# Side-chain swaps in an antibody Fv against an anti-sigma factor antagonist

Target sequence: MDANPIVLDETAGDVVVVVVEGEHDIYTAPTLRERLDEALGRGGGIVVDLTAATFVDSSVLGALLDARRRAIEAGQGYVVCVGDAVEPGVQRILDITGLVPVLPVLQGREEAITAARSSNGTSE

Starting Fv: VH: EVTLKESGPALVKPTQTLTLTCTFSGFSLSTMGIAVGWIRQPPGKALEWLANINYKDYKAYNPSLKNRLTISKDTSKNQVVLTMTNMDPVDTATYYCARTDYFIIDVWGQGTMVTVSS VL: DIQMTQSPSSLSASVGDRVTITCLASEDIEVFLAWYQQKPGKAPKLLIYAADKLESGVPSRFSGSGSGTDYTLTISSLQPEDFATYYCQQALIMPWTFGGGTKVEIK

Modelled complex:
Amino acid sequence: MDANPIVLDETAGDVVVVVVEGEHDIYTAPTLRERLDEALGRGGGIVVDLTAATFVDSSVLGALLDARRRAIEAGQGYVVCVGDAVEPGVQRILDITGLVPVLPVLQGREEAITAARSSNGTSE
Amino acid sequence: EVTLKESGPALVKPTQTLTLTCTFSGFSLSTMGIAVGWIRQPPGKALEWLANINYKDYKAYNPSLKNRLTISKDTSKNQVVLTMTNMDPVDTATYYCARTDYFIIDVWGQGTMVTVSS
Amino acid sequence: DIQMTQSPSSLSASVGDRVTITCLASEDIEVFLAWYQQKPGKAPKLLIYAADKLESGVPSRFSGSGSGTDYTLTISSLQPEDFATYYCQQALIMPWTFGGGTKVEIK
């Protein structure tokens, strides 16, 4: 089985959750971009869930920022979330880059779904 | 103190395979987010990134050279090895190894000059 | 690949001058940009990472700015030890790519 899966969870209906598990970098970034493209194609709100991610690098952050830019242009809500305890391999790159307020990053999947739903349909 | 040192031949003939070893100290290649890689600089020219190998043995290569490069590590010896096949005079350059912390190339070795000539 | 275009390719300046070097990326690199200093016969030295963050031990006269595709390295008051070649480098997409360099010479 894939040790580093990227799965679309559509159970929230009008918000798709892109679940990112394990370690991700330049080798897996193309798969992440494909999954984000699928989520954007749904036309609703998007949550990228990093709760189960253990490592991300600049190529992963680049994919997330590209999806953010595309979501804003399309008027789709876009939020990244983390869990209560952020893995060191994720926390470090968020700290170095200063991207927590930019993405934005919220704590908790349910809070992120609510935020993405509330922002969906905004043209700014 | 973090250091990296390149070793290998100073002169290589065209078509031969170059093997360079980077020996480092003051850090572990088992530390999360750490990688070691190679960058070269032809005389009087710009820097060109070649390859990285990270703490989880993930490898990245410059696609313009992908069929010619192999990178490997020996964590117990604090070494990273670059192999480059089918050397040509245009490959004459100073070769640097360097540490990467996530996306930041923060410490460089002093470099080793490799001349490719008959 | 992301192309990095530096300008100028060289400049002459006096001690105390304000020096500005620019770097243009062919695509939005979203602040994943570093600046390096290289003196003759030496390895490059990291000055700035993430566009505007000063590496530890680098003098505060160095600063970085920019976003998107346009980035700038500024030396607020040039010192004798600052005569060197400067390179930008993008770290967003492999292969990581460097600018062509800017040589800062004594006037």
């Amino acid at each position: 089985m894939d040790a580093n899966p990227i799965v679309l969870d559509e159970t929230a209906g009008d918000v798709v959750v892109v679940v990112v598990e394990g370690e991700h970098d330049i080798y897996t970034a193309p798969t992440l971009r494909e999954r984000l493209d699928e989520a954007l194609g749904r036309g609703g709100g998007i949550v990228v869930d990093l709760t189960a991610a253990t490592f991300v690098d600049s190529s992963v952050l680049g994919a997330l920022l590209d999806a953010r830019r595309r979501a804003i242009e399309a008027g789709q809500g876009y939020v990244v979330c983390v869990g209560d305890a952020v893995e060191p391999g994720v926390q470090r790159i968020l700290d170095i880059t200063g991207l927590v307020p930019v993405l934005p990053v919220l704590q908790g999947r349910e809070e992120a779904i609510t935020a993405a739903r509330s922002s969906n349909g905004t043209s700014e | 103190e973090v250091t990296l040192k390149e070793s290998g031949p100073a002169l290589v003939k065209p078509t031969q395979t170059l093997t360079l070893t980077c020996t480092f100290s003051g850090f572990s290649l088992s530390t999360m987010g750490i990688a070691v890689g190679w960058i070269r600089q032809p005389p009087g020219k710009a820097l060109e990134w070649l390859a990285n190998i990270n703490y989880k043995d993930y490898k990245a290569y410059n696609p313009s050279l992908k069929n010619r490069l192999t990178i490997s590590k020996d964590t117990s010896k604090n070494q990273v090895v670059l192999t480059m096949t089918n050397m040509d005079p245009v490959d004459t350059a100073t070769y640097y190894c360097a540490r990467t912390d996530y996306f930041i190339i923060d410490v460089w070795g002093q470099g080793t000059m490799v001349t490719v000539s008959s | 690949d992301i192309q990095m275009t530096q300008s100028p390719s060289s400049l002459s300046a006096s001690v105390g001058d304000r020096v500005t070097i620019t770097c243009l990326a062919s695509e939005d690199i979203e602040v994943f940009l570093a600046w390096y200093q290289q003196k003759p016969g030496k390895a490059p030295k990291l000055l700035i990472y993430a566009a505007d963050k000063l590496e530890s031990g680098v003098p505060s006269r160095f600063s970085g700015s920019g976003s998107g595709t346009d980035y700038t390295l500024t030396i607020s008051s040039l010192q004798p030890e600052d005569f060197a070649t400067y390179y930008c480098q993008q770290a967003l997409i492999m292969p990581w790519t460097f600018g062509g360099g800017t040589k800062v010479e004594i006037k």

The target was an anti-sigma factor antagonist from Solirubrobacterales, or possibly one domain of it. The site combined helical residues, including Ser58, Leu61, Leu65, Arg69, Arg92, Ile93, Ile96, Thr97 and Leu99, with loop residues such as Glu23, Asp25, Ile26, Tyr27 and Phe55.

Binder residues are marked HC (heavy chain) or LC (light chain) and numbered sequentially along each chain. All structures and effects on binding were computed rather than measured, with each verdict reflecting how a predicted interface scored. Each design was built on the best one so far, the incumbent, and compared with it.

## LC F32Q

Predicted binding was reduced when glutamine replaced LC Phe32 in CDR-L1. Neither the starting Fv nor this design could be placed reliably on the target, so no particular contact explains the result. The swap traded an aromatic ring for a polar amide, and the loss of hydrophobic surface may have mattered.

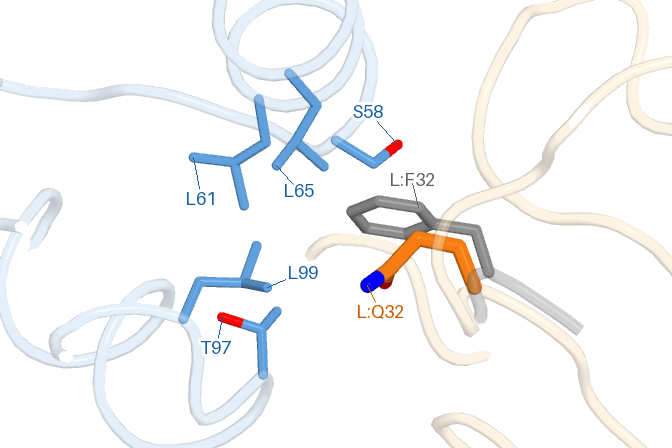
LC F32Q, with the old side chain in gray, the new one in orange, and target Ser58, Leu61, Leu65, Thr97 and Leu99 in blue. Throughout, dashed lines are the polar contacts of just the one model drawn; some don't hold up in repeat predictions, and the text doesn't count them.

## HC Y102F

Removing the hydroxyl of HC Tyr102, in CDR-H3, left predicted binding essentially unchanged. The binding mode remained uncertain, so the tie said little about the hydroxyl's value.

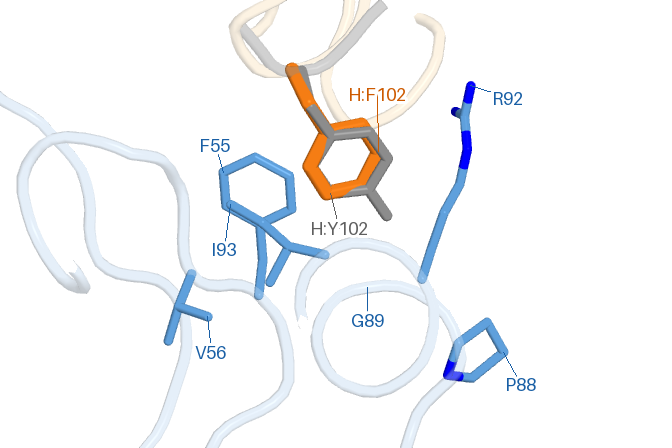
HC Y102F with target Phe55, Gly89, Arg92 and Ile93.

## HC Y102H

Histidine at the same position also scored about level with the incumbent. The smaller, more polar ring did not settle the Fv into a defined orientation, and the starting sequence was kept.

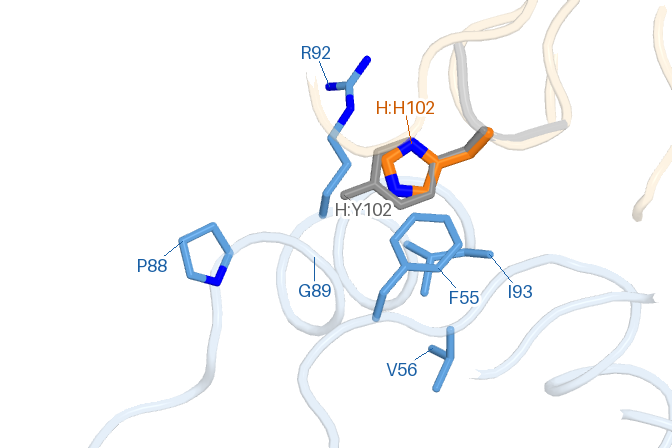
HC Y102H with target Phe55, Gly89, Arg92 and Ile93.

## LC E30L

Swapping LC Glu30 in CDR-L1 for leucine had a neutral predicted effect. Replacing the negative charge with an aliphatic side chain was not enough to produce a trustworthy complex.

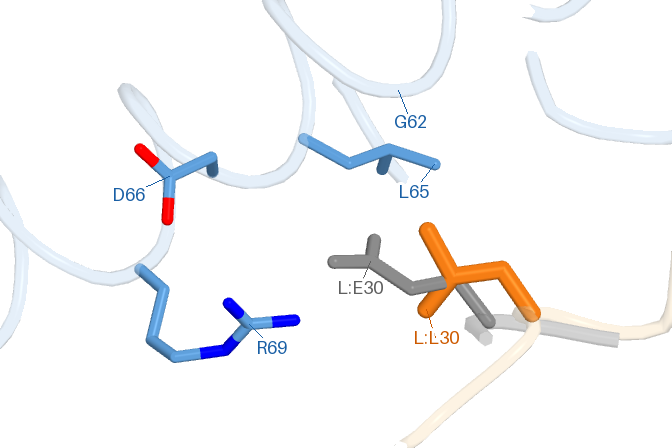
LC E30L shown with target Gly62, Leu65, Asp66 and Arg69.

## LC E30Y

With tyrosine in place of LC Glu30, predicted binding was improved, and this design became the incumbent. The Fv now adopted a defined position, in which the new ring lay against target Leu65 and the tyrosine hydrogen-bonded to target Arg69. Leucine had removed the same charge without benefit, so the gain probably came from what tyrosine added: a broad nonpolar face and a polar tip, well suited to a leucine beside an arginine.

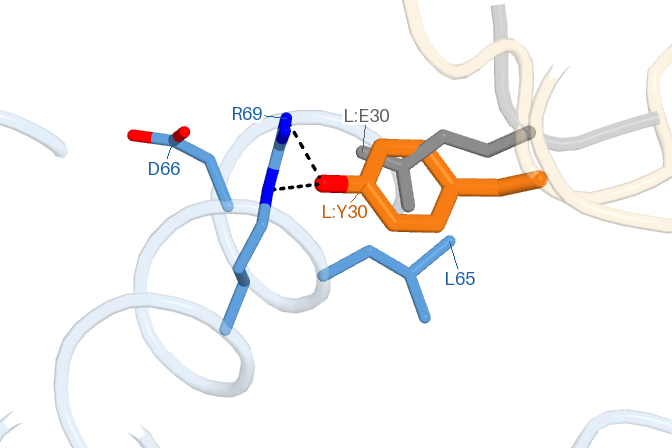
LC E30Y shown with target Leu65, Asp66 and Arg69.

## HC Y58E

Glutamate in place of HC Tyr58, in CDR-H2, left predicted binding about the same. The tyrosine had rested against target Ile26 and Tyr27. Glutamate kept the Tyr27 contact but brought its negative charge close to target Asp25. Elsewhere, the backbone of HC Ala60 gained a hydrogen bond to target Tyr27, while LC Phe32 lost touch with target Leu99. These changes may have offset one another, and the swap was not kept.

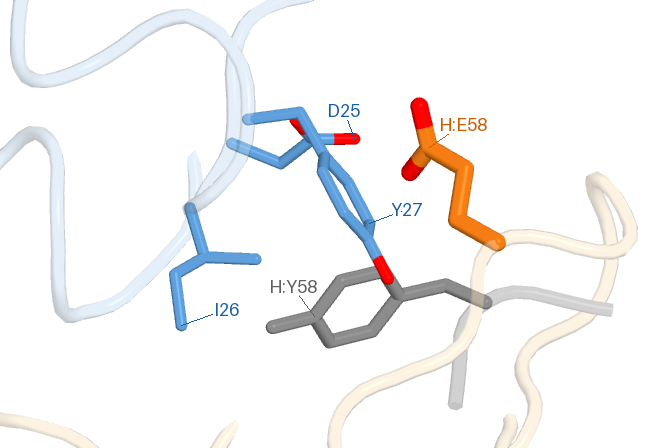
HC Y58E alongside target Asp25, Ile26 and Tyr27.

## HC F103Y

The design with tyrosine in place of HC Phe103 was inferior by the score. In the incumbent, this CDR-H3 ring nestled among target Ser58, Ile93, Ile96 and Thr97. After the swap, the complex could no longer be modelled with confidence. A plausible reading is that this largely nonpolar patch had no room or suitable partner for a hydroxyl, which is costly to bury without a hydrogen bond.

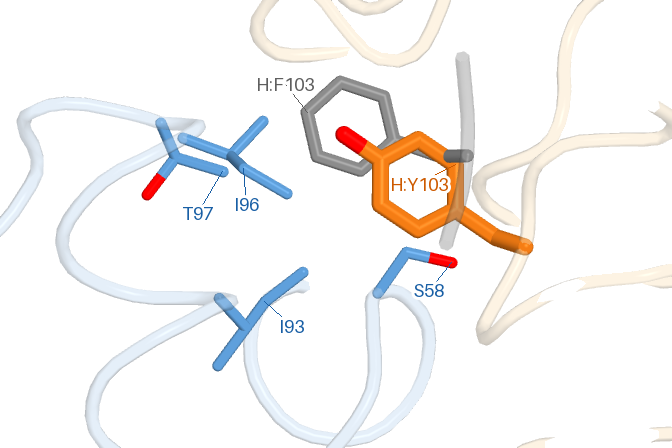
HC F103Y with target Ser58, Ile93, Ile96 and Thr97.

## HC Y58R

Replacing HC Tyr58 with arginine had a large positive predicted effect, and the swap was carried forward. Arginine gave up the tyrosine's contact with target Ile26, but lay against target Asp25 and Tyr27 and formed a salt bridge with Asp25. The gain came even though HC Ile104 and LC Tyr49 lost contact with target Ile96, and LC Phe32 with target Leu99.

Tyrosine, glutamate and arginine all reached target Tyr27, but only arginine complemented the neighboring acid. Charge pairing was therefore the likeliest source of the improvement.

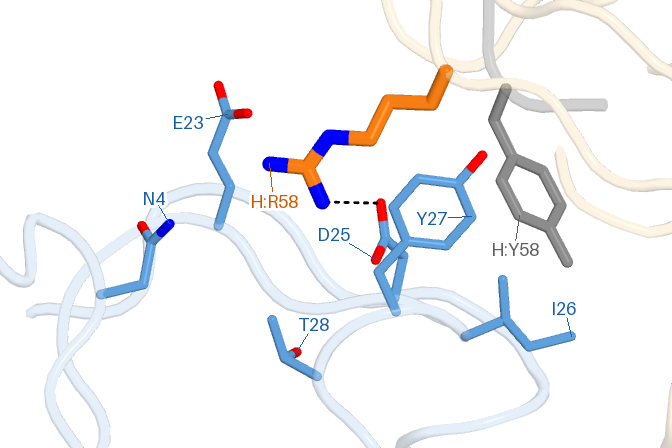
HC Y58R alongside target Glu23, Asp25, Ile26 and Tyr27.

## HC M32T

Predicted binding was sharply reduced by threonine in place of HC Met32, in CDR-H1. Both side chains touched target Phe55, and LC Tyr49 even regained its contact with target Ile96, so the contacts do not explain the drop. Threonine branches close to the backbone, which may have suited this loop poorly.

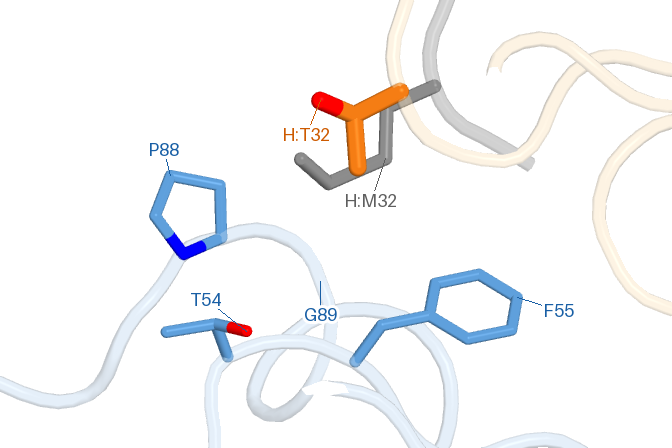
HC M32T with target Thr54, Phe55, Pro88 and Gly89.

## LC F32M

Exchanging LC Phe32 for methionine had a negative predicted effect. Methionine met the same target residues as the ring: Ser58, Leu61 and Thr97. In addition, HC Arg58 gained a hydrogen bond to the backbone of target Glu23, and LC Leu92 reached target Gly62. Nothing in these contacts accounts for the loss, although a flexible chain may have filled the space less well than a flat, rigid ring.

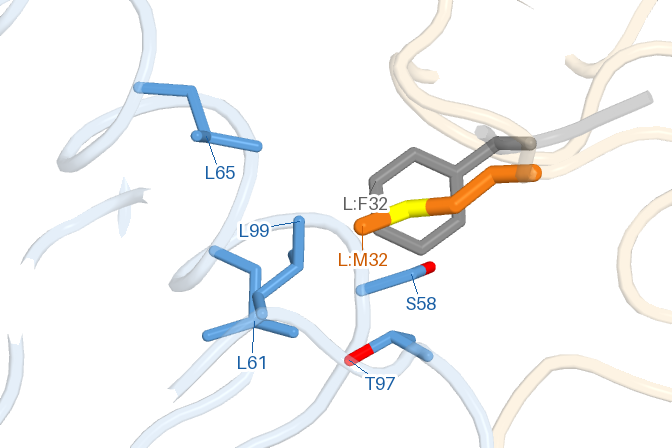
LC F32M shown with target Ser58, Leu61, Leu65, Thr97 and Leu99.

## HC A35R

Arginine in place of HC Ala35, in CDR-H1, was superior by the score and gave a new incumbent. Alanine had made no consistent contact with the target, and arginine only grazed target Asp25. Meanwhile, HC Met32 gained a contact with target Glu23, and HC Tyr55 lost one with target Phe55. So light a touch hardly explains the gain. Electrostatic attraction acts beyond direct contact, however, and extra positive charge near the acidic loop may have helped.

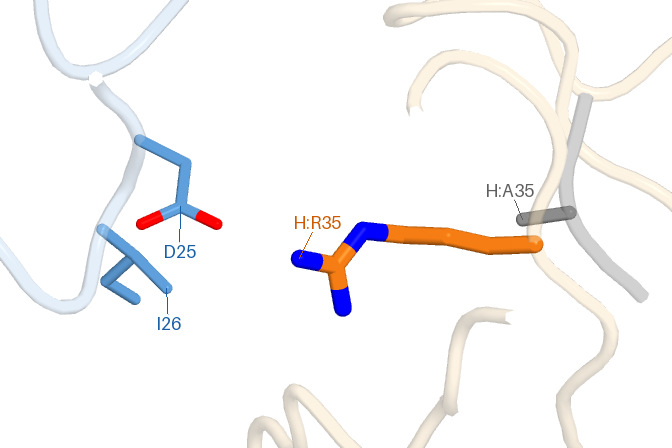
HC A35R alongside target Asp25 and Ile26.

## HC D101W

Predicted binding was reduced when tryptophan replaced HC Asp101 in CDR-H3. The aspartate had formed a salt bridge with target Arg92, whereas the indole leaned against Arg92 and Ile96. HC Tyr102 also lost its hydrogen bond to the backbone of target Gly89. Around target Glu23, HC Tyr55 gained a hydrogen bond and HC Lys56 gained packing, while HC Met32 lost contact. The added bulk apparently could not repay the loss of the polar interactions made by CDR-H3.

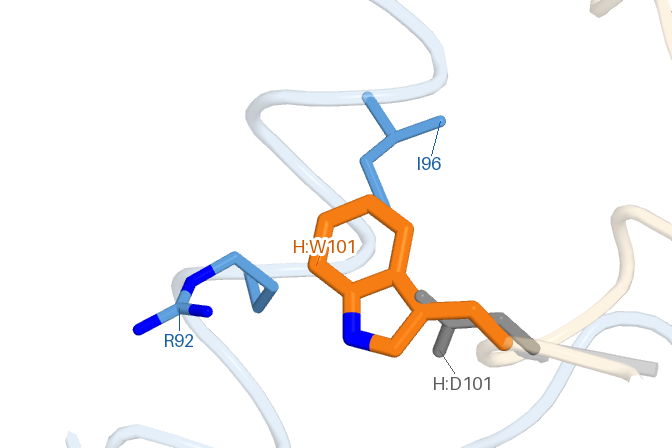
HC D101W with target Arg92 and Ile96.

## HC M32S

Serine in place of HC Met32 left predicted binding effectively unchanged, so the incumbent stayed. Methionine had packed against target Glu23 and Phe55; serine still touched Phe55 and hydrogen-bonded to Glu23, against which HC Lys56 now packed. A long hydrophobic side chain thus seemed dispensable here. Threonine's poor result may have reflected its branching, although the comparison is imperfect because it was tested before HC Arg35 was present.

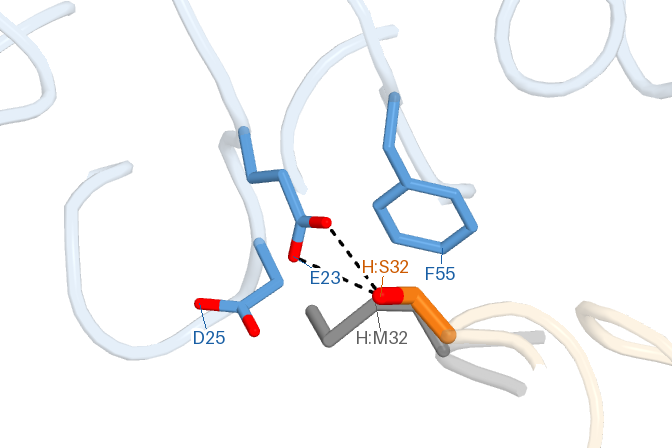
HC M32S shown with target Glu23, Asp25 and Phe55.

## HC Y102H on the current incumbent

This time, histidine in place of HC Tyr102 had a strongly negative predicted effect. Tyrosine had contacted target Phe55, Arg92, Ile93 and Ile96 and hydrogen-bonded to the backbone of Gly89. Histidine retained only Phe55 and Arg92, and LC Val31 lost its contact with target Thr97. New contacts from HC Met32, Arg58 and Ala60, to target Thr54, Glu23 and Ile26 respectively, did not compensate.

The smaller ring probably lacked the reach and hydrophobic surface to span this patch. The same swap had been neutral in the starting Fv, which suggests that a residue's value can stay hidden until there is a defined interface to disrupt.

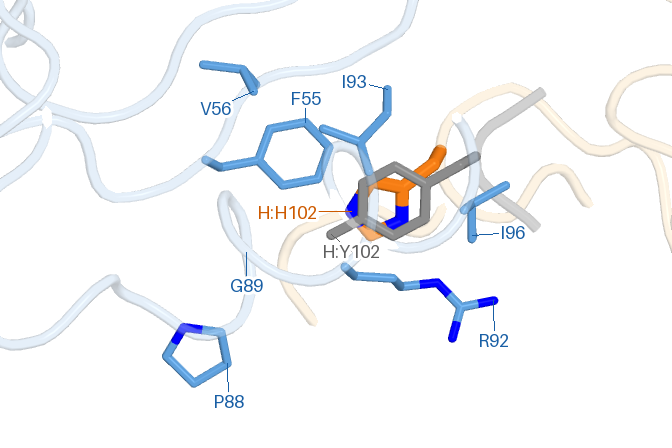
HC Y102H with target Phe55, Gly89, Arg92, Ile93 and Ile96.

## LC F32L

Leucine in place of LC Phe32 made the design inferior by the score. In this incumbent the ring touched target Ser58, Leu61, Thr97 and Leu99, whereas leucine reached only Thr97. The backbone hydrogen bond from HC Lys59 to target Tyr27 also disappeared, although HC Arg58, HC Ala60 and LC Lys53 made new contacts. With glutamine, methionine and leucine all scoring below phenylalanine, the position appeared to need the ring's size and shape as well as its hydrophobicity.

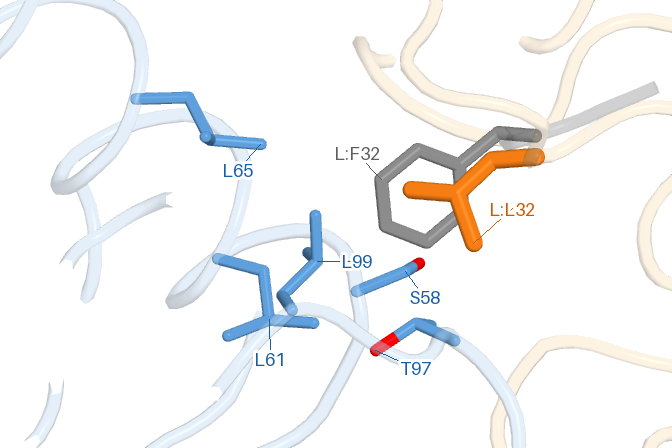
LC F32L shown with target Ser58, Leu61, Leu65, Thr97 and Leu99.

## LC E30Y + HC Y58R + HC A35R

The best design overall carried these three swaps. Its predicted binding was greatly improved over the start, and its interface was modelled with moderate confidence.

Final Fv: VH: EVTLKESGPALVKPTQTLTLTCTFSGFSLSTMGIRVGWIRQPPGKALEWLANINYKDRKAYNPSLKNRLTISKDTSKNQVVLTMTNMDPVDTATYYCARTDYFIIDVWGQGTMVTVSS VL: DIQMTQSPSSLSASVGDRVTITCLASEDIYVFLAWYQQKPGKAPKLLIYAADKLESGVPSRFSGSGSGTDYTLTISSLQPEDFATYYCQQALIMPWTFGGGTKVEIK

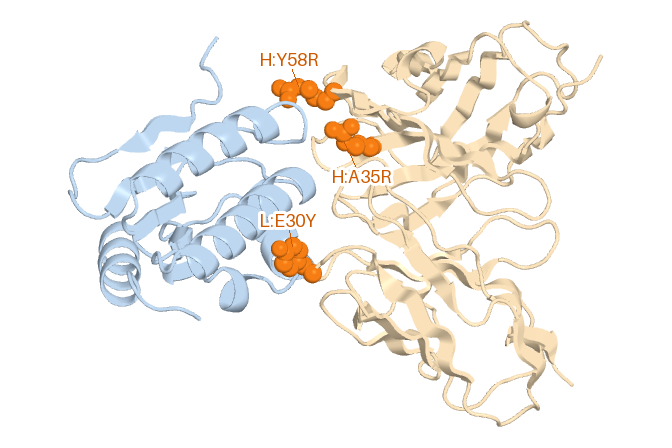
The whole final complex, with the target in pale blue, the binder in pale orange, and the side chains changed by LC E30Y + HC Y58R + HC A35R as orange spheres.

## What this target wants from a binder

The predictions favored aromatic side chains over the target's helical surface. HC Phe103 covered target Ser58, Ile93, Ile96 and Thr97, while LC Phe32 extended that coverage to Leu61 and Leu99. HC Tyr102 spanned target Phe55 and the helix bearing Ile93, with a hydrogen bond to Gly89. LC Tyr30 rested on target Leu65, although its earlier hydrogen bond to Arg69 was not among the final contacts.

Around these rings, the predictions favored complementary charges. HC Arg58 paired with target Asp25, HC Lys56 with target Glu23, and HC Asp101 with target Arg92, while HC Arg35 added positive charge near the acidic loop. Backbone hydrogen bonds from HC Lys59 to target Tyr27 and from LC Ala91 to target Ser58 also linked the partners.

The swaps to avoid, by the same predictions, were those that replaced the ring at LC 32 with a nonaromatic side chain, shrank the ring at HC 102, added a hydroxyl at HC 103, or traded the salt bridge at HC 101 for bulk. At HC 32, methionine or serine was acceptable, but threonine was strongly disfavored.